# A minibinder for a putative SnoaL-like enzyme

The target is a putative SnoaL-like aldol condensation-catalyzing enzyme from Eubacteriales.

Target sequence: MTNKEVVAAMYKEFFNDHDVNAALKYVREDYIQHNPGVTQGRAGLMEGFAKKFEVDPTFHLEIKMMIEDGDMIAVYLKNVDPEGNTKCRVVDIYRMEDGKLAEHWDVLQPC

Starting binder: QNPRDGLIATPEELSTHRLMLDIAKKAGVAGTPAYQKHKRLIDSGKATVRQLRDAFMDLFQSILDDDKARQ

Backbone model:
Amino acid sequence: MTNKEVVAAMYKEFFNDHDVNAALKYVREDYIQHNPGVTQGRAGLMEGFAKKFEVDPTFHLEIKMMIEDGDMIAVYLKNVDPEGNTKCRVVDIYRMEDGKLAEHWDVLQPC
Amino acid sequence: QNPRDGLIATPEELSTHRLMLDIAKKAGVAGTPAYQKHKRLIDSGKATVRQLRDAFMDLFQSILDDDKARQ
């Protein structure tokens, strides 16, 4: 899988199908998180989003654009409600390592 | 509202925006007003969290809008 394909699969399976175990395939165990609202590591990502998906079973992200620069991938996306209205504009940045997500930054703009 | 919106961006927040700016440069938009505005805010050292976020989102939205226009 290419790095872009891995990122796309993570959005489909983890974030949109609400399958936190998808992180076992696509995320490094030592995943570095720069969003202070998320616990460090792959386990922290899985735990935090398991709770988020329980609280919000309609959680959904709409990818608008991906930009790749070497091992870095920026994803411009929208968090949307079930009717497709934008709740939040987001850019995620990932550093890729050995075909897996290794490090994450984001910027969020609530609507 | 984000409680940090009116605060001056920390070095860590600026570092994230510099990383974003470098990636946006690869998209070929370095000459655009949106890119230059975001860069000036980063370089000023005095931008608020809100100023940086809004300029950054406008930059990425402008890249998306330009890409759609070419399709």

Every structure here is modelled, so every effect on binding is a prediction rather than a measurement.

## Binder helices 1 and 3 on the target's strands

Does I23L make the starting design, our first incumbent, a weaker binder?

Prediction: No, binding is about the same, and the incumbent stays. In binder helix 1, I23 rests against the target's I67, A74 and I93, whereas leucine reaches only I93. The lost contacts carry no clear cost, perhaps because the side chain is still just as large and hydrophobic.

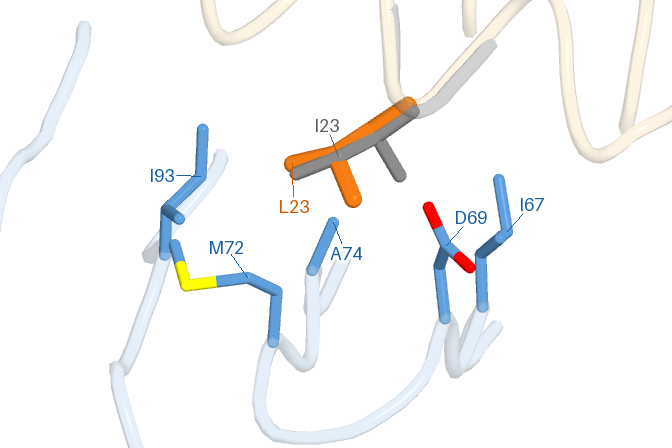
I23L, with the old side chain in gray, the new one in orange, and target residues I67, D69, M72, A74 and I93 in blue. In every panel, a dashed line is a polar contact in that particular model; the text counts only contacts that most of the models share.

How would you classify the effect of L64K on affinity: enhancing, neutral or detrimental?

Prediction: Strongly detrimental, so leucine stays. In helix 3, the binder's L64 lies against the target's K64, M65 and Y76. With lysine there, the binder cannot be placed on the target with confidence. A plausible reason is that the edit puts a positive charge on a largely nonpolar patch, beside the target's own lysine.

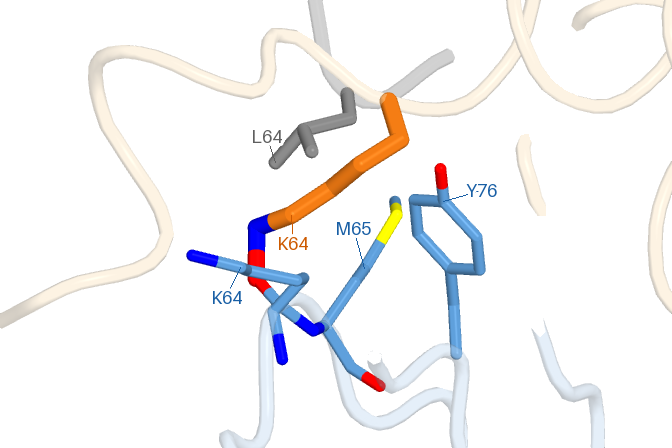
The binder's L64K edit with target residues K64, M65 and Y76.

Is R53T an upgrade over the incumbent for binding?

Prediction: Yes, it's an upgrade, and this variant becomes the incumbent. R53, in binder helix 3, lies along the target's V107, L108 and Q109. Threonine gives up L108 and keeps the others. Its short, branched side chain may make those contacts without the cost of immobilizing a long, charged arginine.

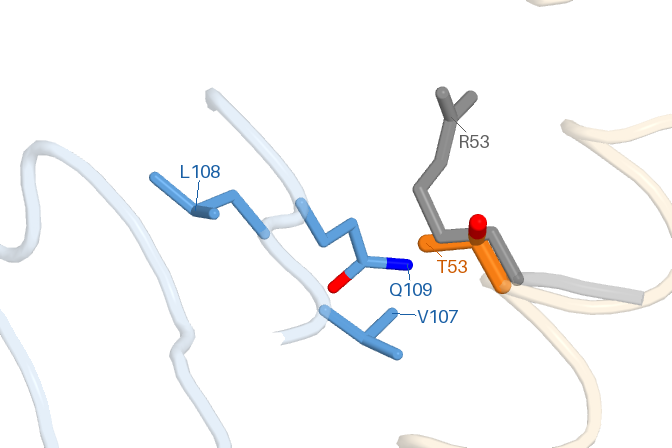
R53T with target residues V107, L108 and Q109.

Does T53R/L64A weaken binding?

Prediction: Yes, it is weaker, and neither edit is kept. Arginine regains the target's L108, while alanine keeps the target's M65 and Y76 but no longer reaches its K64. Elsewhere, the incumbent's salt bridge from binder K26 to target D69 disappears. Restoring arginine undoes the previous gain and could explain the outcome alone, so we cannot tell what alanine costs.

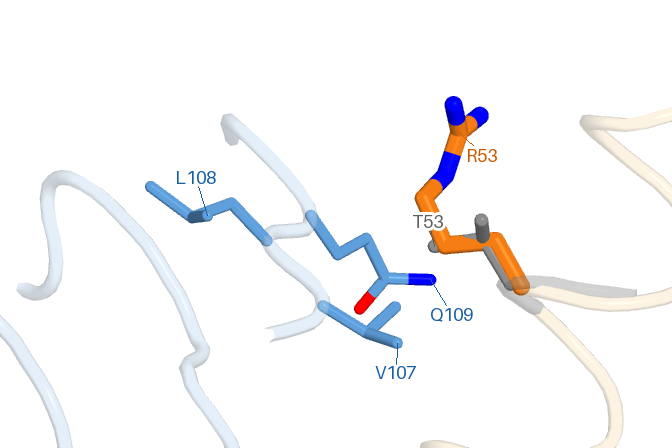
The T53R edit of this pair, with target residues V107, L108 and Q109.

## Helix 1 near the target's D69 and I93

Is the effect of K26Y on affinity enhancing, neutral or detrimental?

Prediction: Detrimental by a wide margin, so lysine remains. The binder's K26 leans on the target's D69 and forms a salt bridge with it. Tyrosine touches both E68 and D69 on the target, but a neutral ring offers these acids no opposite charge, which may be why it suits them less well.

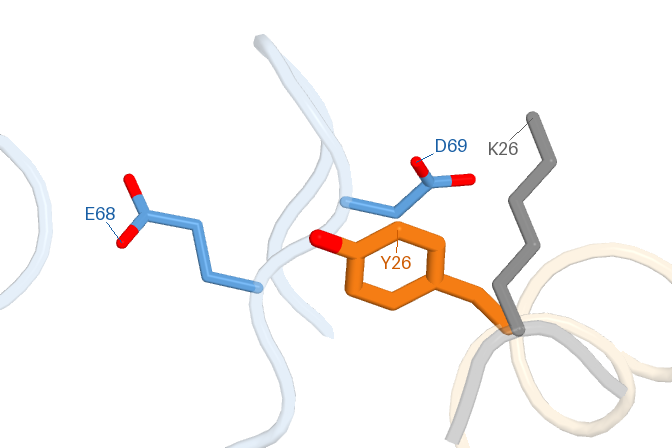
K26Y with target residues E68 and D69.

Does M20A count as an upgrade for binding?

Prediction: Yes, and the incumbent now carries M20A/R53T. The binder's M20 contacts the target's V91, I93, D106 and V107, whereas alanine only grazes I93. Binder I23 also loses its contact with that isoleucine. The contacts alone do not explain the gain. One possibility is that methionine crowds the interface and that alanine, which also favors helices, lets helix 1 settle more comfortably.

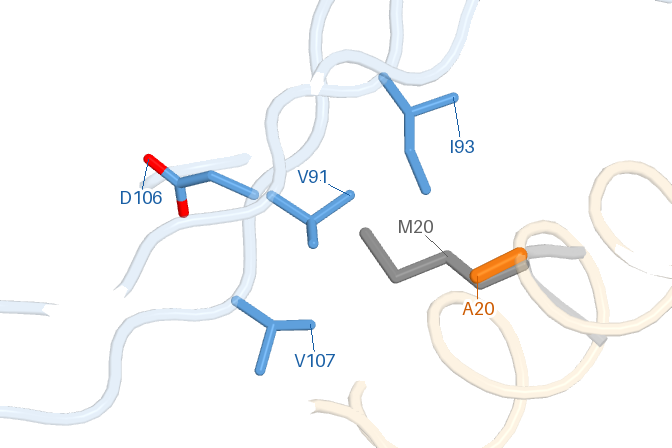
M20A with target residues V91, I93, D106 and V107.

With A20 in place, does K26Y make this a weaker binder?

Prediction: Yes, weaker, and the incumbent holds. Tyrosine now touches only the target's D69, and the salt bridge is again lost. The penalty is smaller than before, but it points the same way in both backgrounds.

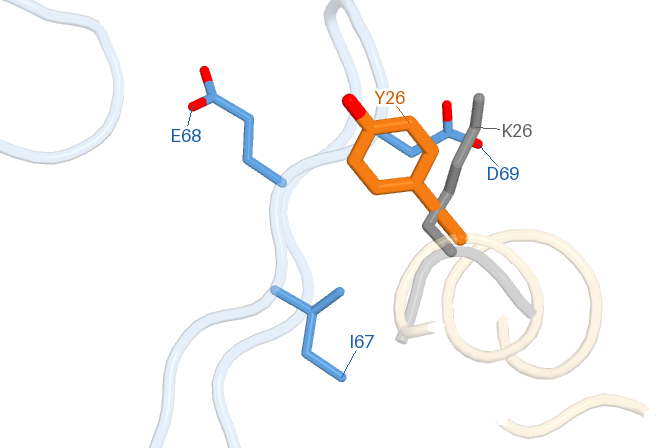
K26Y with target residues I67, E68 and D69.

Where does K26R fall for affinity: enhancing, neutral or detrimental?

Prediction: Neutral, so K26 is retained. Arginine rests against the target's I67 and D69 without forming the salt bridge. Losing that bridge therefore cannot be the whole explanation for tyrosine. A flexible, positive side chain near the target's acids may be enough, and both lysine and arginine supply one.

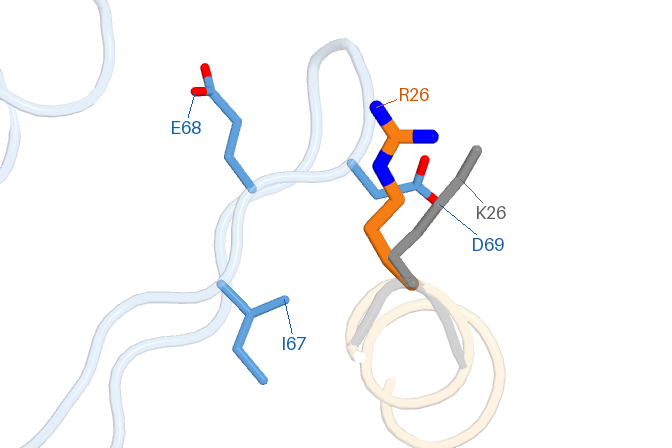
K26R with target residues I67, E68 and D69.

## The hydrophobic middle of the interface

Is F60Y a step up from the incumbent in binding?

Prediction: No, it's a sideways move and is not adopted. In binder helix 3, F60 covers the target's I67, A74, Y76 and V91. Tyrosine keeps them all and adds the target's M65. The ring seems to do the same job, with its hydroxyl tolerated but unrewarded.

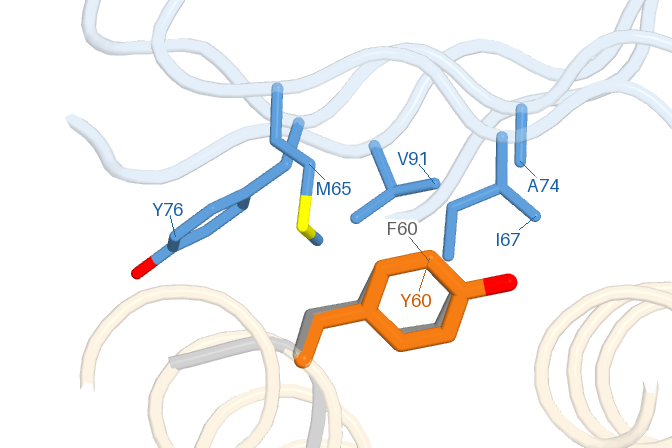
F60Y with target residues M65, I67, A74, Y76 and V91.

Does I23W/F60L loosen the binder's hold on the target?

Prediction: Yes, greatly, and both edits are dropped. Binder I23 now touches the target's I67, D69, M72 and A74, and tryptophan trades D69 and M72 for M65. Leucine at position 60 retains only the target's Y76.

The changes spread: binder M57, Q61 and I63 lose their packing against target L108, Y76 and I67, respectively, although binder E12 gains a hydrogen bond to target H34. This suggests that the helices sit differently, but neither edit can be blamed alone.

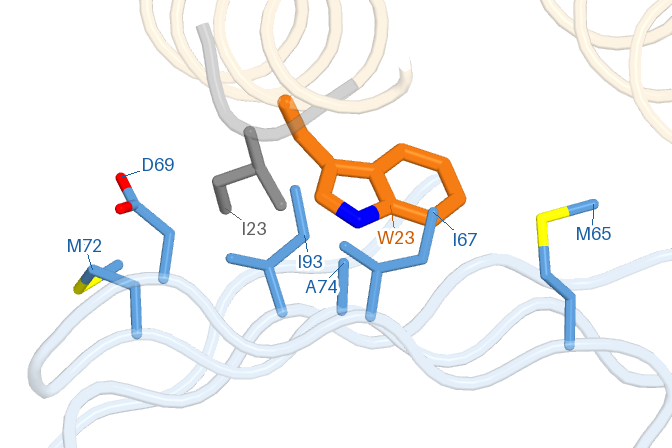
The I23W edit of this pair, with target residues M65, I67, D69, M72, A74 and I93.

Would you call F56L/F60M enhancing, neutral or detrimental for affinity?

Prediction: Enhancing, and both edits join the incumbent. Leucine at binder position 56 meets the target's V91 and V107, as phenylalanine does. Methionine at 60 keeps the target's Y76 and V91, leaves I67 and A74, and picks up M65. Nearby, binder M57 gains target Y76 and loses L108. Replacing rigid rings with smaller, more adaptable hydrophobic side chains may help helix 3 fit the strands, though the credit belongs to the pair.

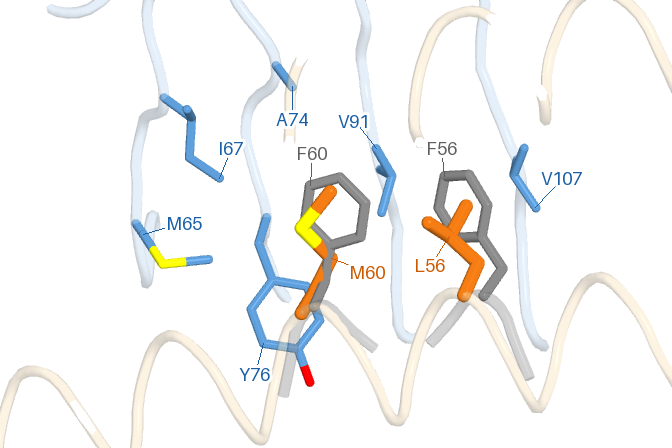
F56L/F60M with target residues M65, I67, A74, Y76, V91 and V107.

Is L56V a binding upgrade over this new incumbent?

Prediction: No, it's a sideways move, and leucine stays. The shorter valine loses the target's V91 but still reaches V107. Position 56 appears to allow some latitude in the size of its hydrophobic side chain.

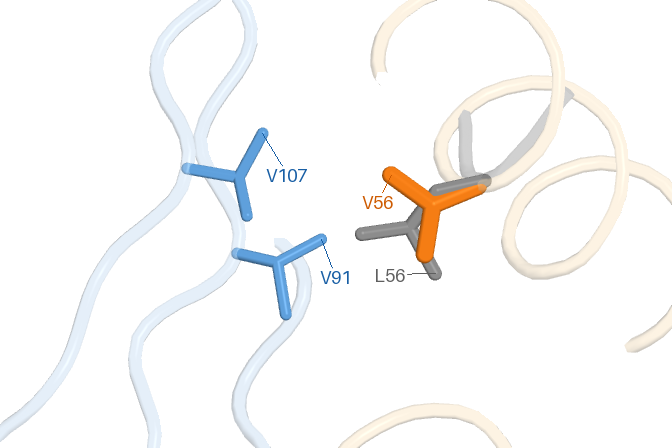
L56V with target residues V91 and V107.

Does T16L/M57Q make the design a weaker binder?

Prediction: Yes, far weaker, so the incumbent stands. Binder T16 sits against the target's W105, whereas leucine meets its R95 instead. Binder M57 spans the target's Y76, R89, V90, V91, V107 and Q109, whereas glutamine merely brushes D106 and V107. A polar amide probably suits that broad packing site poorly, but the edit at 16 may also contribute to the altered pose.

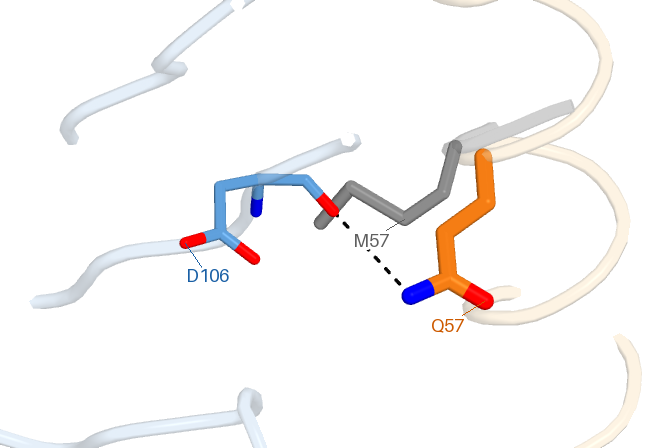
M57Q near target residue D106, with the old binder superimposed on the new pose.

## Polar side chains around the interface

What is the effect of D58N on affinity: enhancing, neutral or detrimental?

Prediction: Neutral, and aspartate is kept. Binder D58 forms a salt bridge with the target's R89 in the starting design, but in the incumbent it hardly reaches that residue. Asparagine has no consistent target contact. Apparently there is little left to lose by removing the charge.

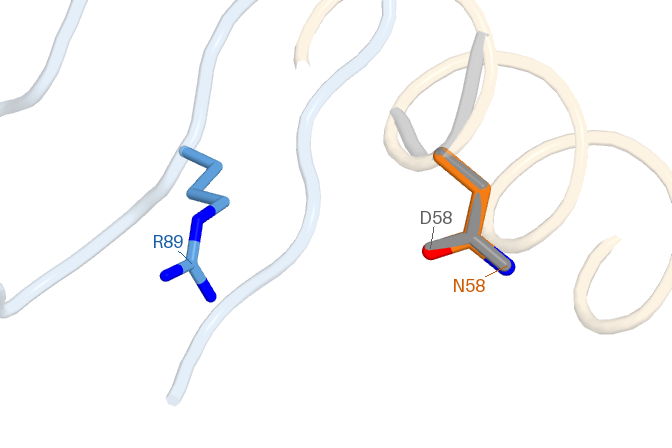
D58N with target residue R89.

Does H17L upgrade the incumbent's binding?

Prediction: No, it's a downgrade, and histidine stays. Both side chains rest on the target's V107 from helix 1, so the contacts leave the difference unexplained. Histidine's flat shape or its polarity may matter. A hydrophobic neighbor does not guarantee that a more hydrophobic residue will help.

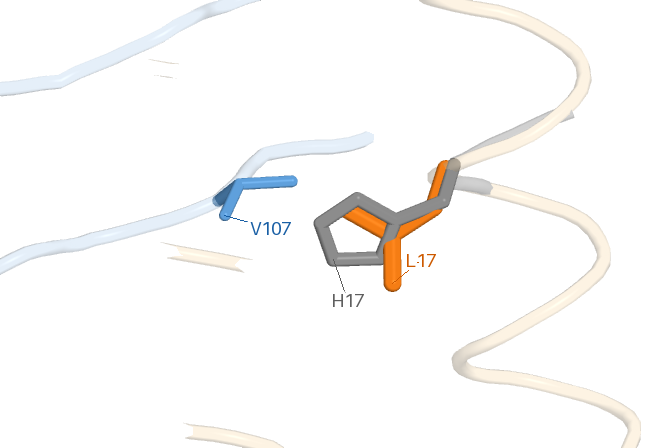
H17L with target residue V107.

Is binding weaker with E12D?

Prediction: No, it is essentially unchanged, and E12 remains. This binder glutamate only skims H34 in a target loop, and the shorter aspartate makes no lasting contact. So marginal an interaction probably contributes little.

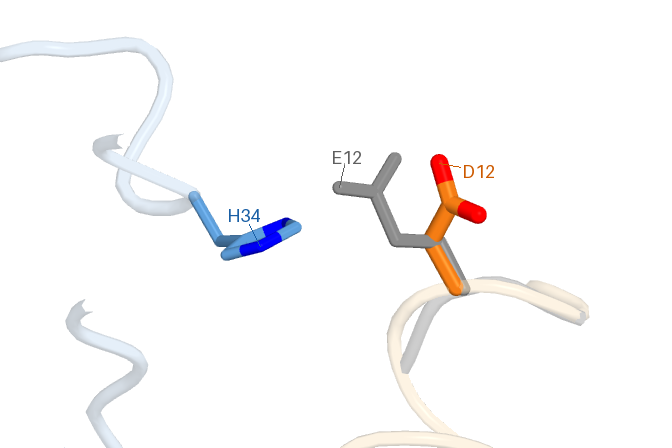
E12D with target residue H34.

## Nonpolar contacts across the strands

How would you class I23S/L56S for affinity: enhancing, neutral or detrimental?

Prediction: Severely detrimental, and neither serine is carried forward. Binder I23 contacts the target's I67, D69, M72 and A74, while binder L56 covers the target's V91 and V107. With serines, no reliable bound arrangement emerges. Small polar side chains presumably strip hydrophobic support from both helices at once, though their separate effects are unknown.

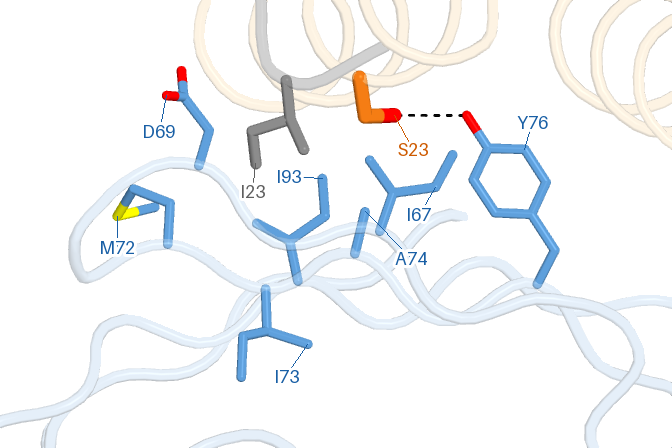
The I23S edit of this pair, with target residues including I67, D69, M72 and A74.

Is L64F an upgrade for binding?

Prediction: No, it comes out about level, so leucine stays. Phenylalanine keeps the target's K64 and M65 but loses Y76, while binder M60 gains target I67. Set beside L64K, this suggests that nonpolar character matters more here than exact shape.

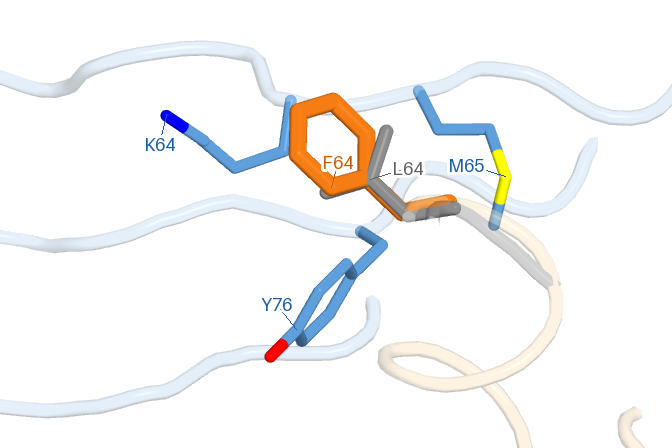
The binder's L64F edit with target residues K64, M65 and Y76.

Does M57L make this a weaker binder of the target?

Prediction: No, binding is about the same, and methionine is retained. Leucine keeps the target's Y76, R89, V91 and Q109 but loses V90 and V107, and binder M60 again gains target I67. A similarly sized hydrophobic residue seems able to fill this site without reproducing every contact.

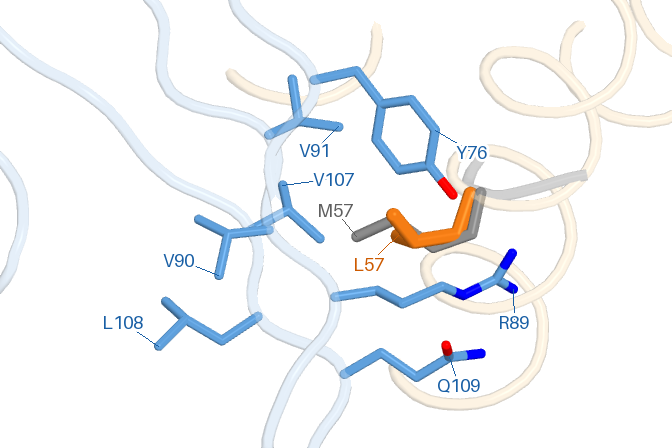
M57L with target residues Y76, R89, V90, V91, V107, L108 and Q109.

## The interface as a whole

The best design overall carries M20A/R53T/F56L/F60M. It is predicted to bind far better than the start, and its interface is modelled with confidence.

Final binder: QNPRDGLIATPEELSTHRLALDIAKKAGVAGTPAYQKHKRLIDSGKATVRQLTDALMDLMQSILDDDKARQ

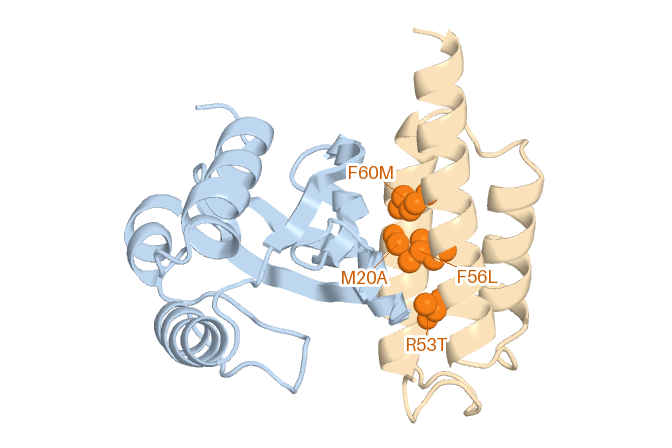
The final complex, with the target in pale blue, the binder in pale orange, and the side chains that differ from the start as orange spheres.

What does this target want from a binder? The predictions favor moderately sized hydrophobic side chains laid across its strands. On binder helix 3, L56, M57 and M60 gather around the target's V91, reaching toward V107 on one side and Y76 on the other, while binder I63 and L64 cover target M65. Valine is tolerated at 56, leucine at 57 and phenylalanine at 64. Threonine is preferred to arginine at 53. Binder D54 and Q61 add modelled hydrogen bonds to target Q109 and Y76, though no variant edits them.

On binder helix 1, the predictions favor a small alanine at 20, isoleucine or leucine at 23, histidine over leucine at 17, and lysine or arginine at 26, near the target's D69. Binder T16 and L19 rest on target W105. Conservative edits at binder positions 12 and 58 matter little.

The predictions argue against lysine at binder position 64 and tyrosine at 26, and against I23W/F60L, T16L/M57Q and I23S/L56S, each judged only as a pair. Overall, they favor keeping the central contacts nonpolar and well fitted, even where that means a smaller side chain touching less of the target.